Engineer: A tyrosine sits midway along a strand of our target, the fruit fly protein IP01982p, and a 78-residue minibinder lies against it.

The target sequence is MASNTVQMTFDRLVQLPGVTGAILIDGNGVPVRTNLPANVARIYADRMRPLVILARSMVQDLENGDELSYVRLRTRRQETMVATENEHTIILIQDNRVLDESWRSSVASRRASAL

The starting binder is MKKLKLLATKSVKASDEEVYKDAVNNGGDFYIALEPIEVEVEDVDLDDENLVILEIGYRDKKGDLRFLPFYFRLEDEQ

Folding the sequences together gives this model.
């Protein structure tokens, strides 16, 4: 069962621009709040768990005392972000079409190497 | 079938304007960058449609929010 603070953060994140899906996961790896079909939420939770574990291990190995905050995976069509705090995990999925406008402008101004 | 080829990585400090923050527990802040954090990285074509970015955000001992992006390119196997 997620605490009120975590649920409030989840509800605020769901409302942000470009977010098409969100999953709140408890300490046992079980989705407990989502706007996605339950089977889809389970797949995301199961697939992202090993990535988060590896990322946390890497952060702690690079510098003792550092703490993982989030992992973002960006592909051609979408971004998946996984954030952990205490015993909860939140997964956000954003449509790259919305982010693509912001991303394309940012890349162009940084001179993304002539294609 | 495709594979990922690592092109570059670089650790940088995030600014407060680049991140969403919310209080999640007793004194901890929830921290996430909702948009990719801009990093100057040589030899990476940021317009490449086969680019995959894995960005790891973390809090260091001072409490500063930092991130470590890994830039990969999807390439055909074989």
């Amino acid at each position: 069962m997620a605490s009120n603070t975590v649920q409030m953060t989840f509800d605020r994140l769901v409302q942000l621009p470009g977010v098409t899906g969100a999953i709140l996961i408890d300490g046992n790896g079980v989705p407990v709040r989502t706007n996605l079909p339950a089977n889809v939420a389970r797949i995301y939770a199961d697939r992202m768990r090993p990535l988060v574990i590896l990322a946390r291990s890497m952060v702690q190995d690079l510098e003792n005392g550092d703490e993982l905050s989030y992992v973002r995976l960006r592909t051609r069509r979408q971004e998946t972000m996984v954030a952990t705090e205490n015993e909860h995990t939140i997964i956000l999925i954003q449509d790259n079409r919305v982010l693509d406008e912001s991303w394309r402008s940012s890349v162009a101004s940084r001179r993304a190497s002539a294609l | 079938m495709k594979k990922l080829k690592l092109l570059a990585t670089k650790s940088v400090k995030a600014s407060d304007e680049e991140v969403y923050k919310d209080a999640v527990n007793n004194g901890g802040d929830f921290y996430i960058a909702l948009e990719p954090i801009e990093v100057e990285v040589e030899d990476v074509d940021l317009d490449d449609e086969n680019l995959v970015i894995l960005e790891i955000g973390y809090r260091d001992k001072k409490g500063d929010l930092r991130f470590l992006p890994f830039y990969f390119r999807l390439e055909d196997e074989q």

How do they meet?

Analyst: Binder strand 2 pairs backbone to backbone with the target strand carrying that tyrosine, Y70. A binder loop, residues 30 to 36, covers target L13, L16 and M81. These structures and binding effects may be believable, but they are computed, not measured.

Engineer: What does F30W+Y31L+E49D do in the binder's loops?

Analyst: Predicted affinity is about the same. The larger W30 trades target L13 for neighbors including E85 and H88, while L31 loses a backbone hydrogen bond to target S69. D49, still acidic, keeps the salt bridge to target R76.

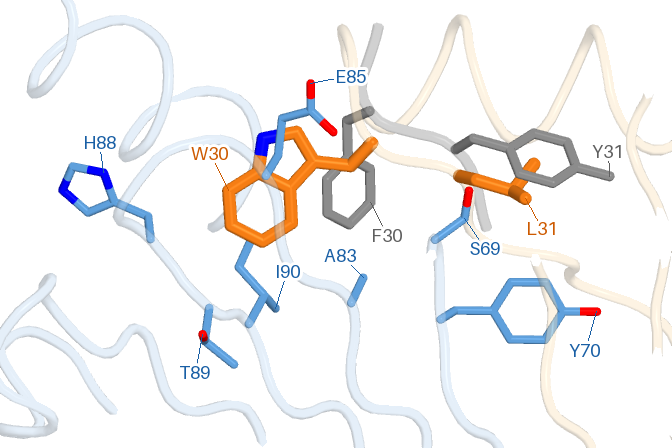
F30W+Y31L near target S69, E85 and H88, with old side chains gray, new ones orange and target residues blue. The close-ups each come from a single predicted structure, whose polar contacts are dashed; the description keeps to bonds found in a majority of the models.

Engineer: And Y31S+E35Q+D45W, also in loops?

Analyst: There is little change in predicted affinity. The binder shifts, S31 only grazes target L13, and Q35 exchanges a hydrogen bond to target S102 for a backbone one to R72. W45 finds no lasting partner.

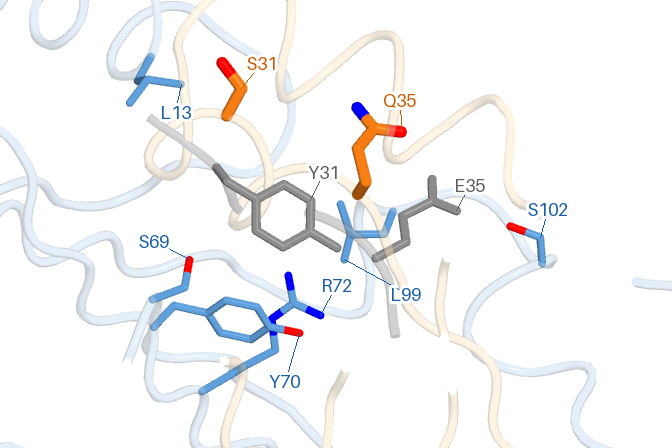
E35Q+Y31S near target L13, R72 and S102.

Engineer: What about E38G+L54E+F67W, spanning the loop and strands 2 and 3?

Analyst: Predicted affinity is far lower, with no reliable placement of the binder. L54 lay against target L51, so burying a charge there may be costly, though the other replacements could contribute.

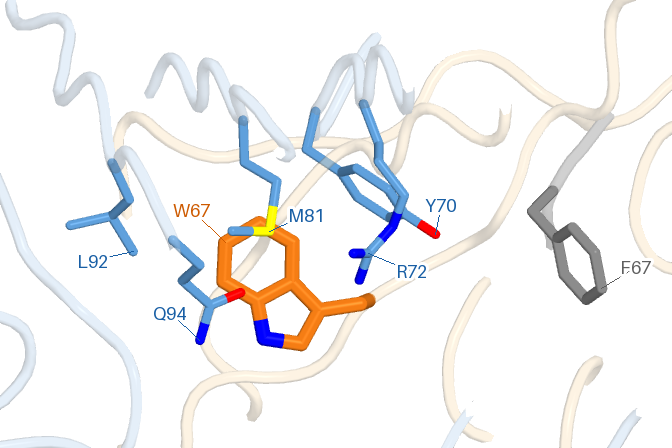
F67W, overlaid on the earlier pose, near target Y70 and R72.

Engineer: How do the loop replacements A33P+P36R+K62D fare?

Analyst: They leave predicted affinity essentially level. R36 forms salt bridges with target E79 and D100 but approaches the positive R74, and binder D22 loses its bridge to target R12. Gains and losses may cancel.

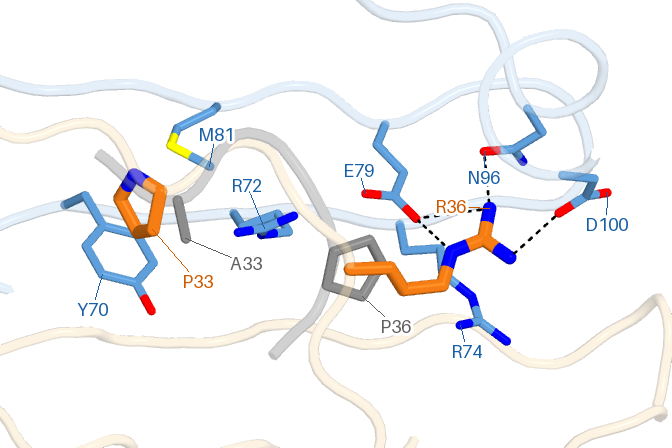
P36R+A33P near target Y70, E79 and D100.

Engineer: Y20F+E55D+Y58R changes a loop and strand 2. What follows?

Analyst: Much lower predicted affinity, and no trustworthy pose. E55 bonded to target Y70 and R72, and Y58 rested on target V59. Aspartate may fall short, and arginine may suit that nonpolar contact poorly.

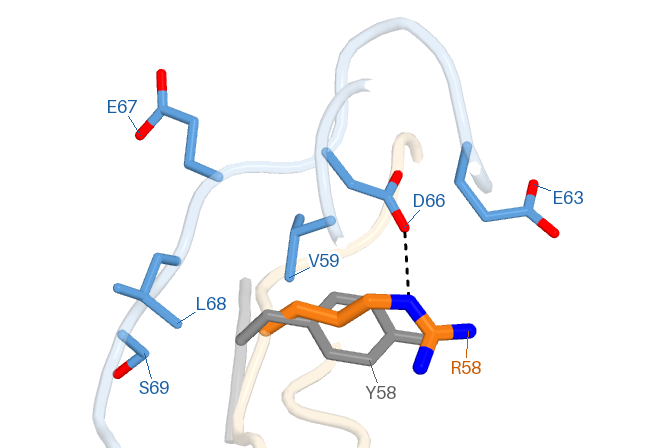
Y58R near target V59 and D66.

Engineer: And E35Y+P36R+L68I, in the loop and strand 3?

Analyst: Predicted affinity is higher, making this the working design. Y35 makes a backbone hydrogen bond to target R72. Where proline merely touched target E79, R36 forms a salt bridge and reaches N96 and L99. I68 stays peripheral. P36R also appeared in a neutral candidate, so it cannot take sole credit.

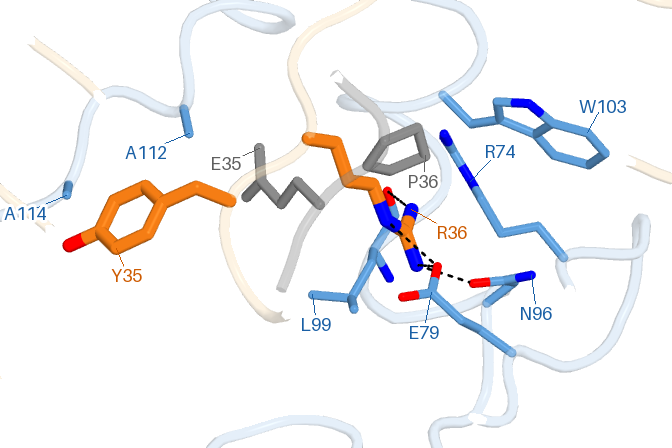
P36R+E35Y near target E79, N96 and L99.

Engineer: From there, what does Y31R+A33I+F67I do?

Analyst: It lowers predicted affinity. Y31 covered target L13 and L16, and A33 touched target M81. In the shifted pose neither successor holds a contact, suggesting that lost nonpolar coverage matters.

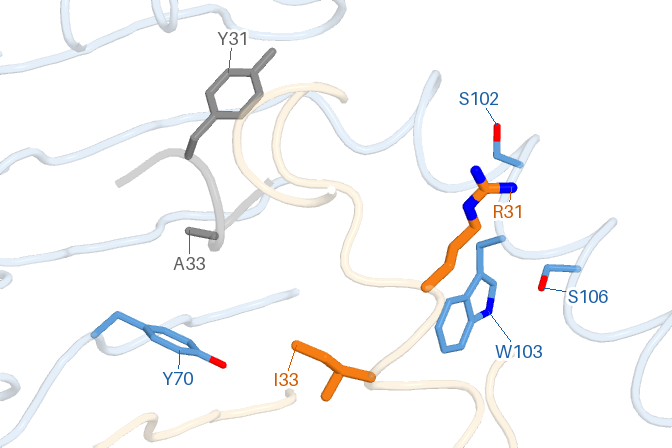
Y31R+A33I near target Y70 and W103, with the old binder overlaid on the new pose.

Engineer: What of L34E+E55P+I56Q, in the loop and strand 2?

Analyst: Predicted affinity is far lower, and the pose is uncertain. Proline lacks the backbone NH used in strand pairing, here with target R72. The other replacements put polar groups where hydrocarbon met target L16, A55 and M58. Any could be responsible.

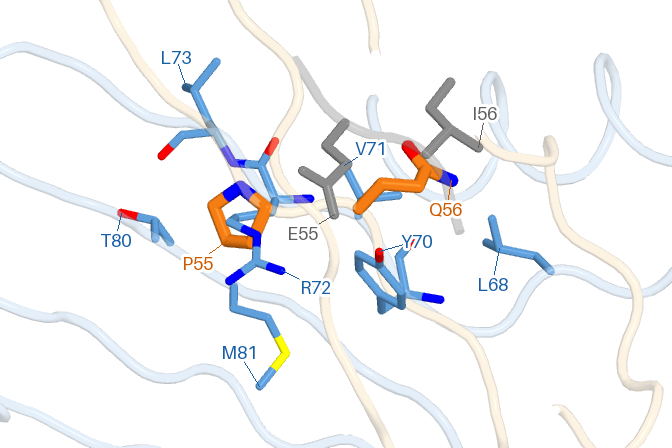
I56Q+E55P, overlaid on the earlier pose, near target Y70 and R72.

Engineer: And F30V+I37L+Y58F?

Analyst: Predicted affinity hardly moves. The small V30 gives up the patch around target A83 and I90, while F58 retains target V59 and D66. New contacts with the target's tail, at R111 and L115, may compensate.

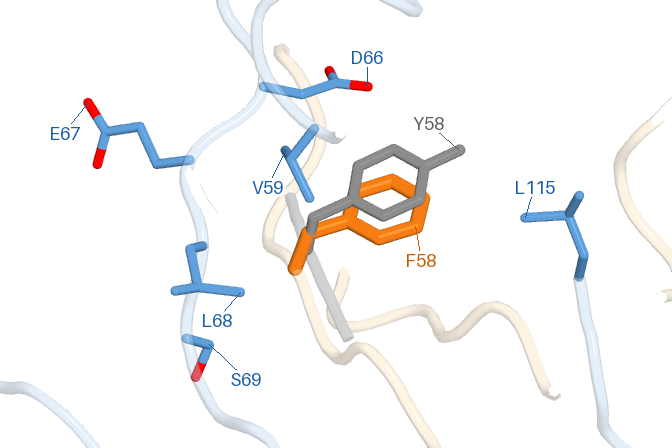
Y58F near target V59, D66 and L115.

Engineer: How about A33M+E38N+E49P, all in loops?

Analyst: This candidate has higher predicted affinity and becomes the working design. Position 33 moves from target M81 to Y70 and adds a backbone hydrogen bond to R72. N38 loses a salt bridge to target R110, binder D22 regains its bridge to target R12, and P49 remains marginal. The loop may simply sit better.

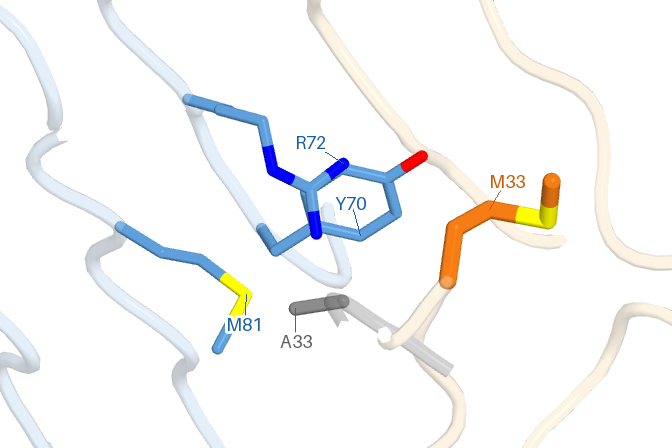
A33M near target Y70, R72 and M81.

Engineer: N26H+L34I+G57A spans the helix, loop and strand 2. What happens?

Analyst: Predicted affinity comes out lower. A57 keeps the strand pairing and adds packing against target Y70, but H26 loses a hydrogen bond to target T5, and I34 only brushes target L16. Binder D22 again loses its salt bridge.

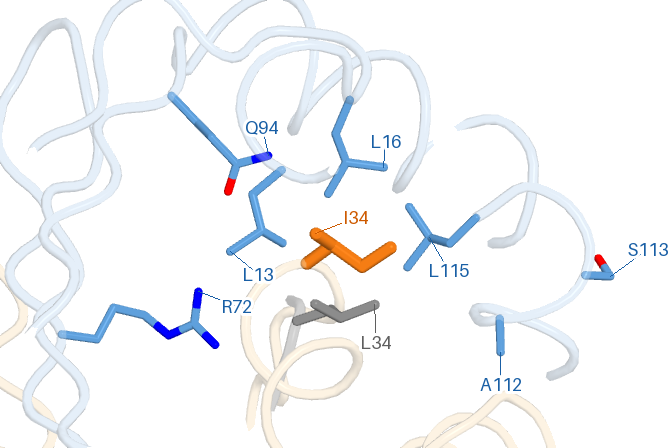
L34I near target L13, L16 and R72.

Engineer: And D22E+L34I+G57A?

Analyst: That also gives lower predicted affinity. I34 holds target L16, but E22, despite keeping the charge, loses target T9 and R12. Binder I32 also leaves target Y70 and M81 as the pose shifts.

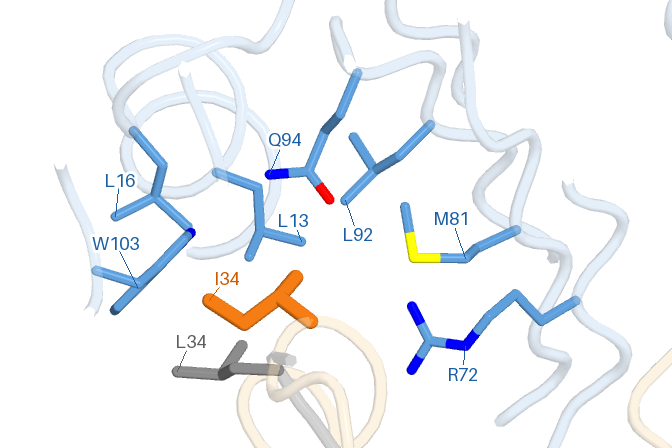
L34I near target L16, M81 and Q94.

Engineer: What about G57P+K61R+L65A, running from strand 2 into strand 3?

Analyst: Predicted affinity is much lower, with no dependable pose. G57 paired with the backbone of target S69 and Y70, which proline probably disrupts. Shortening L65, which touched target Y70, could add to the cost.

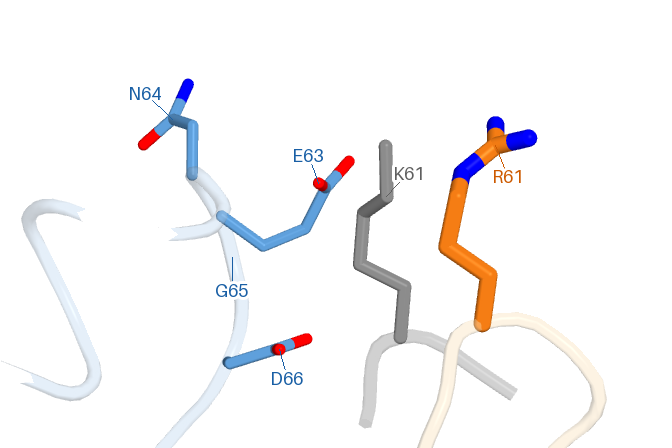
K61R, overlaid on the earlier pose, near target E63 and D66.

Engineer: And L34I+E55Q+G57A?

Analyst: Higher predicted affinity makes this the working design. I34 keeps target L16 and makes a backbone hydrogen bond to Q94, while A57 adds a methyl against target Y70. Q55 gives up side-chain bonds to target Y70 and R72 but stays paired, so its contacts don't explain the gain. The same L34I+G57A pair lost in other company, so its value appears to depend on the accompanying replacement.

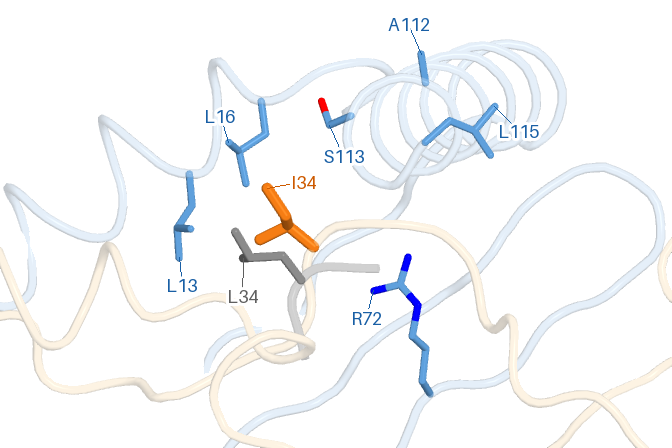
L34I near target L13, L16 and R72.

Engineer: What does I34L+Y35E+A57G do, restoring starting residues?

Analyst: It leaves predicted affinity lower. G57 loses the packing on target Y70, L34 moves from target L16 to L13 and M81, and E35 only skims target R72.

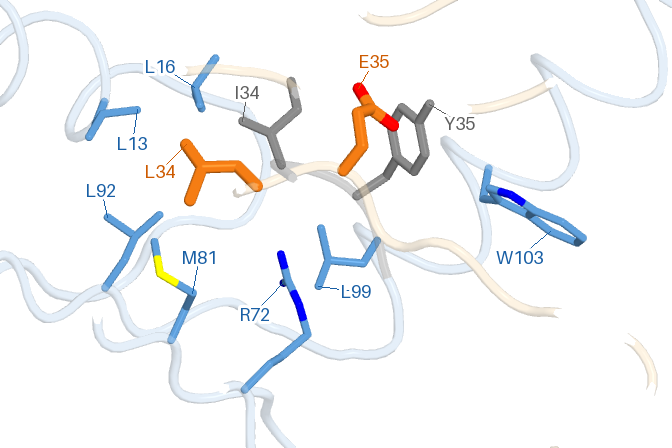
I34L+Y35E near target L13, L16 and M81.

Engineer: And the reversions M33A+N38E+A57G?

Analyst: Predicted affinity is far lower, although A33 retains methionine's partners and E38 gains a salt bridge to target R110. The methyl against target Y70 is again missing, and binder R36 loses some packing, but the contacts hardly explain so large a drop.

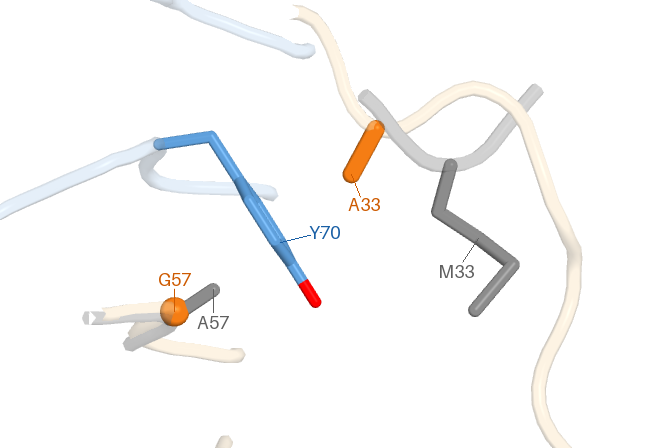
A57G+M33A beside target Y70.

Engineer: How does V52Y+A57L+K61H fare, in and just beyond strand 2?

Analyst: Its predicted affinity is much lower. Strand pairing survives at L57 and each new side chain adds contact, yet binder R36 stops packing against target R74, L99 and D100. Leucine may be too bulky, though it isn't tested alone.

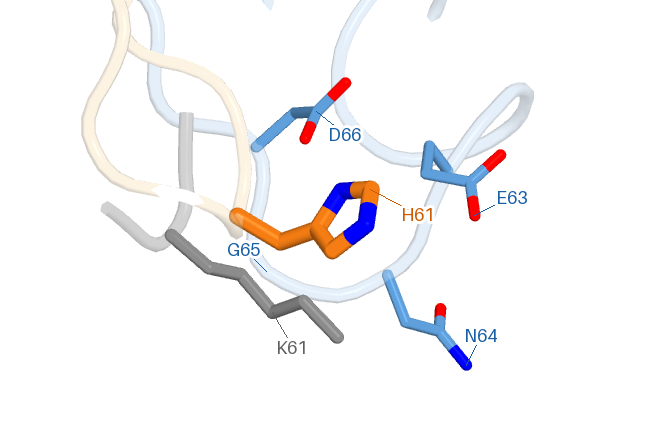
K61H near target E63, G65 and D66.

Engineer: And the loop replacements R36V+N38H+D47E?

Analyst: They lower predicted affinity. The short V36 touches target R72 and E79 but loses arginine's salt bridge to D100 and its reach to L99 and W103. H38 also leaves target W103, and E47 stays out of contact.

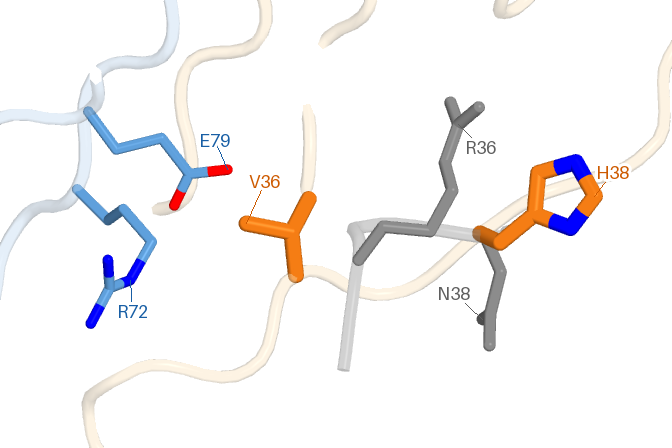
R36V+N38H near target R72 and E79, with the old binder overlaid on the new pose.

Engineer: What about D29E+I34L+P49E, also in loops?

Analyst: Predicted affinity is lower here too. E29 and E49 remain marginal, and L34 still meets target L16. The cause may be indirect, since binder R36 turns from target L99 and D100 toward E79.

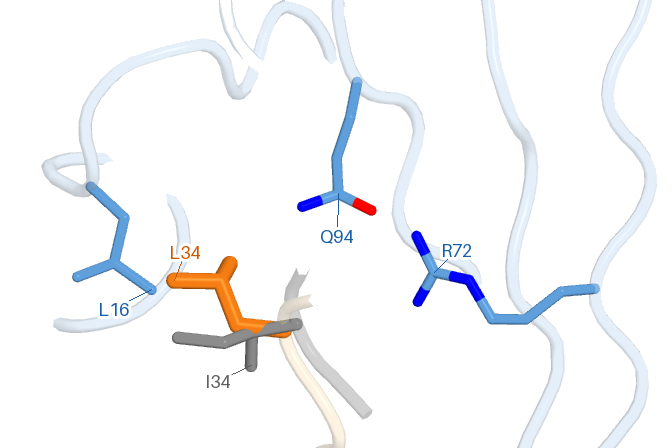
I34L near target L16, R72 and Q94.

Engineer: Which design is best overall?

Analyst: The one carrying E35Y+P36R+L68I, A33M+E38N+E49P and L34I+E55Q+G57A. Its predicted affinity is far higher than the start's, and its interface is modelled confidently.

Its sequence is MKKLKLLATKSVKASDEEVYKDAVNNGGDFYIMIYRINVEVEDVDLDDPNLVILQIAYRDKKGDLRFIPFYFRLEDEQ

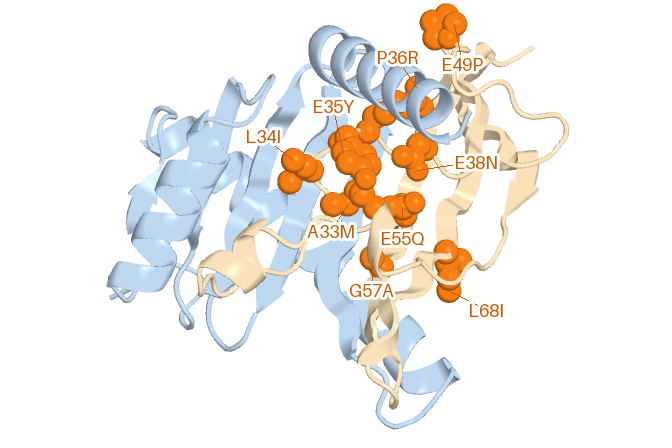
The final complex, with the target pale blue, the binder pale orange and side chains that differ from the start as orange spheres.

Engineer: So what does this target want from a binder?

Analyst: The predictions favor a strand paired with the target's backbone from E67 to R74, through binder positions 53, 55, 57 and 59. Hydrophobic residues at 54 and 56 and an aromatic at 58 cover the target helix from L51 to V59. At binder 57, alanine seems the best size against target Y70.

In the binder loop, they favor methionine at 33 against target Y70, isoleucines at 32 and 34 over target L13, M81 and L16, and a long, positive arginine at 36 reaching target D100 and W103. Binder F30 covers target A83 and I90, though that position tolerates change, and binder D22 pairs with target R12.

They disfavor proline in the paired strand, polar or charged residues on its hydrophobic face, and bulk at 57. Because the replacements come in groups, each preference is an inference.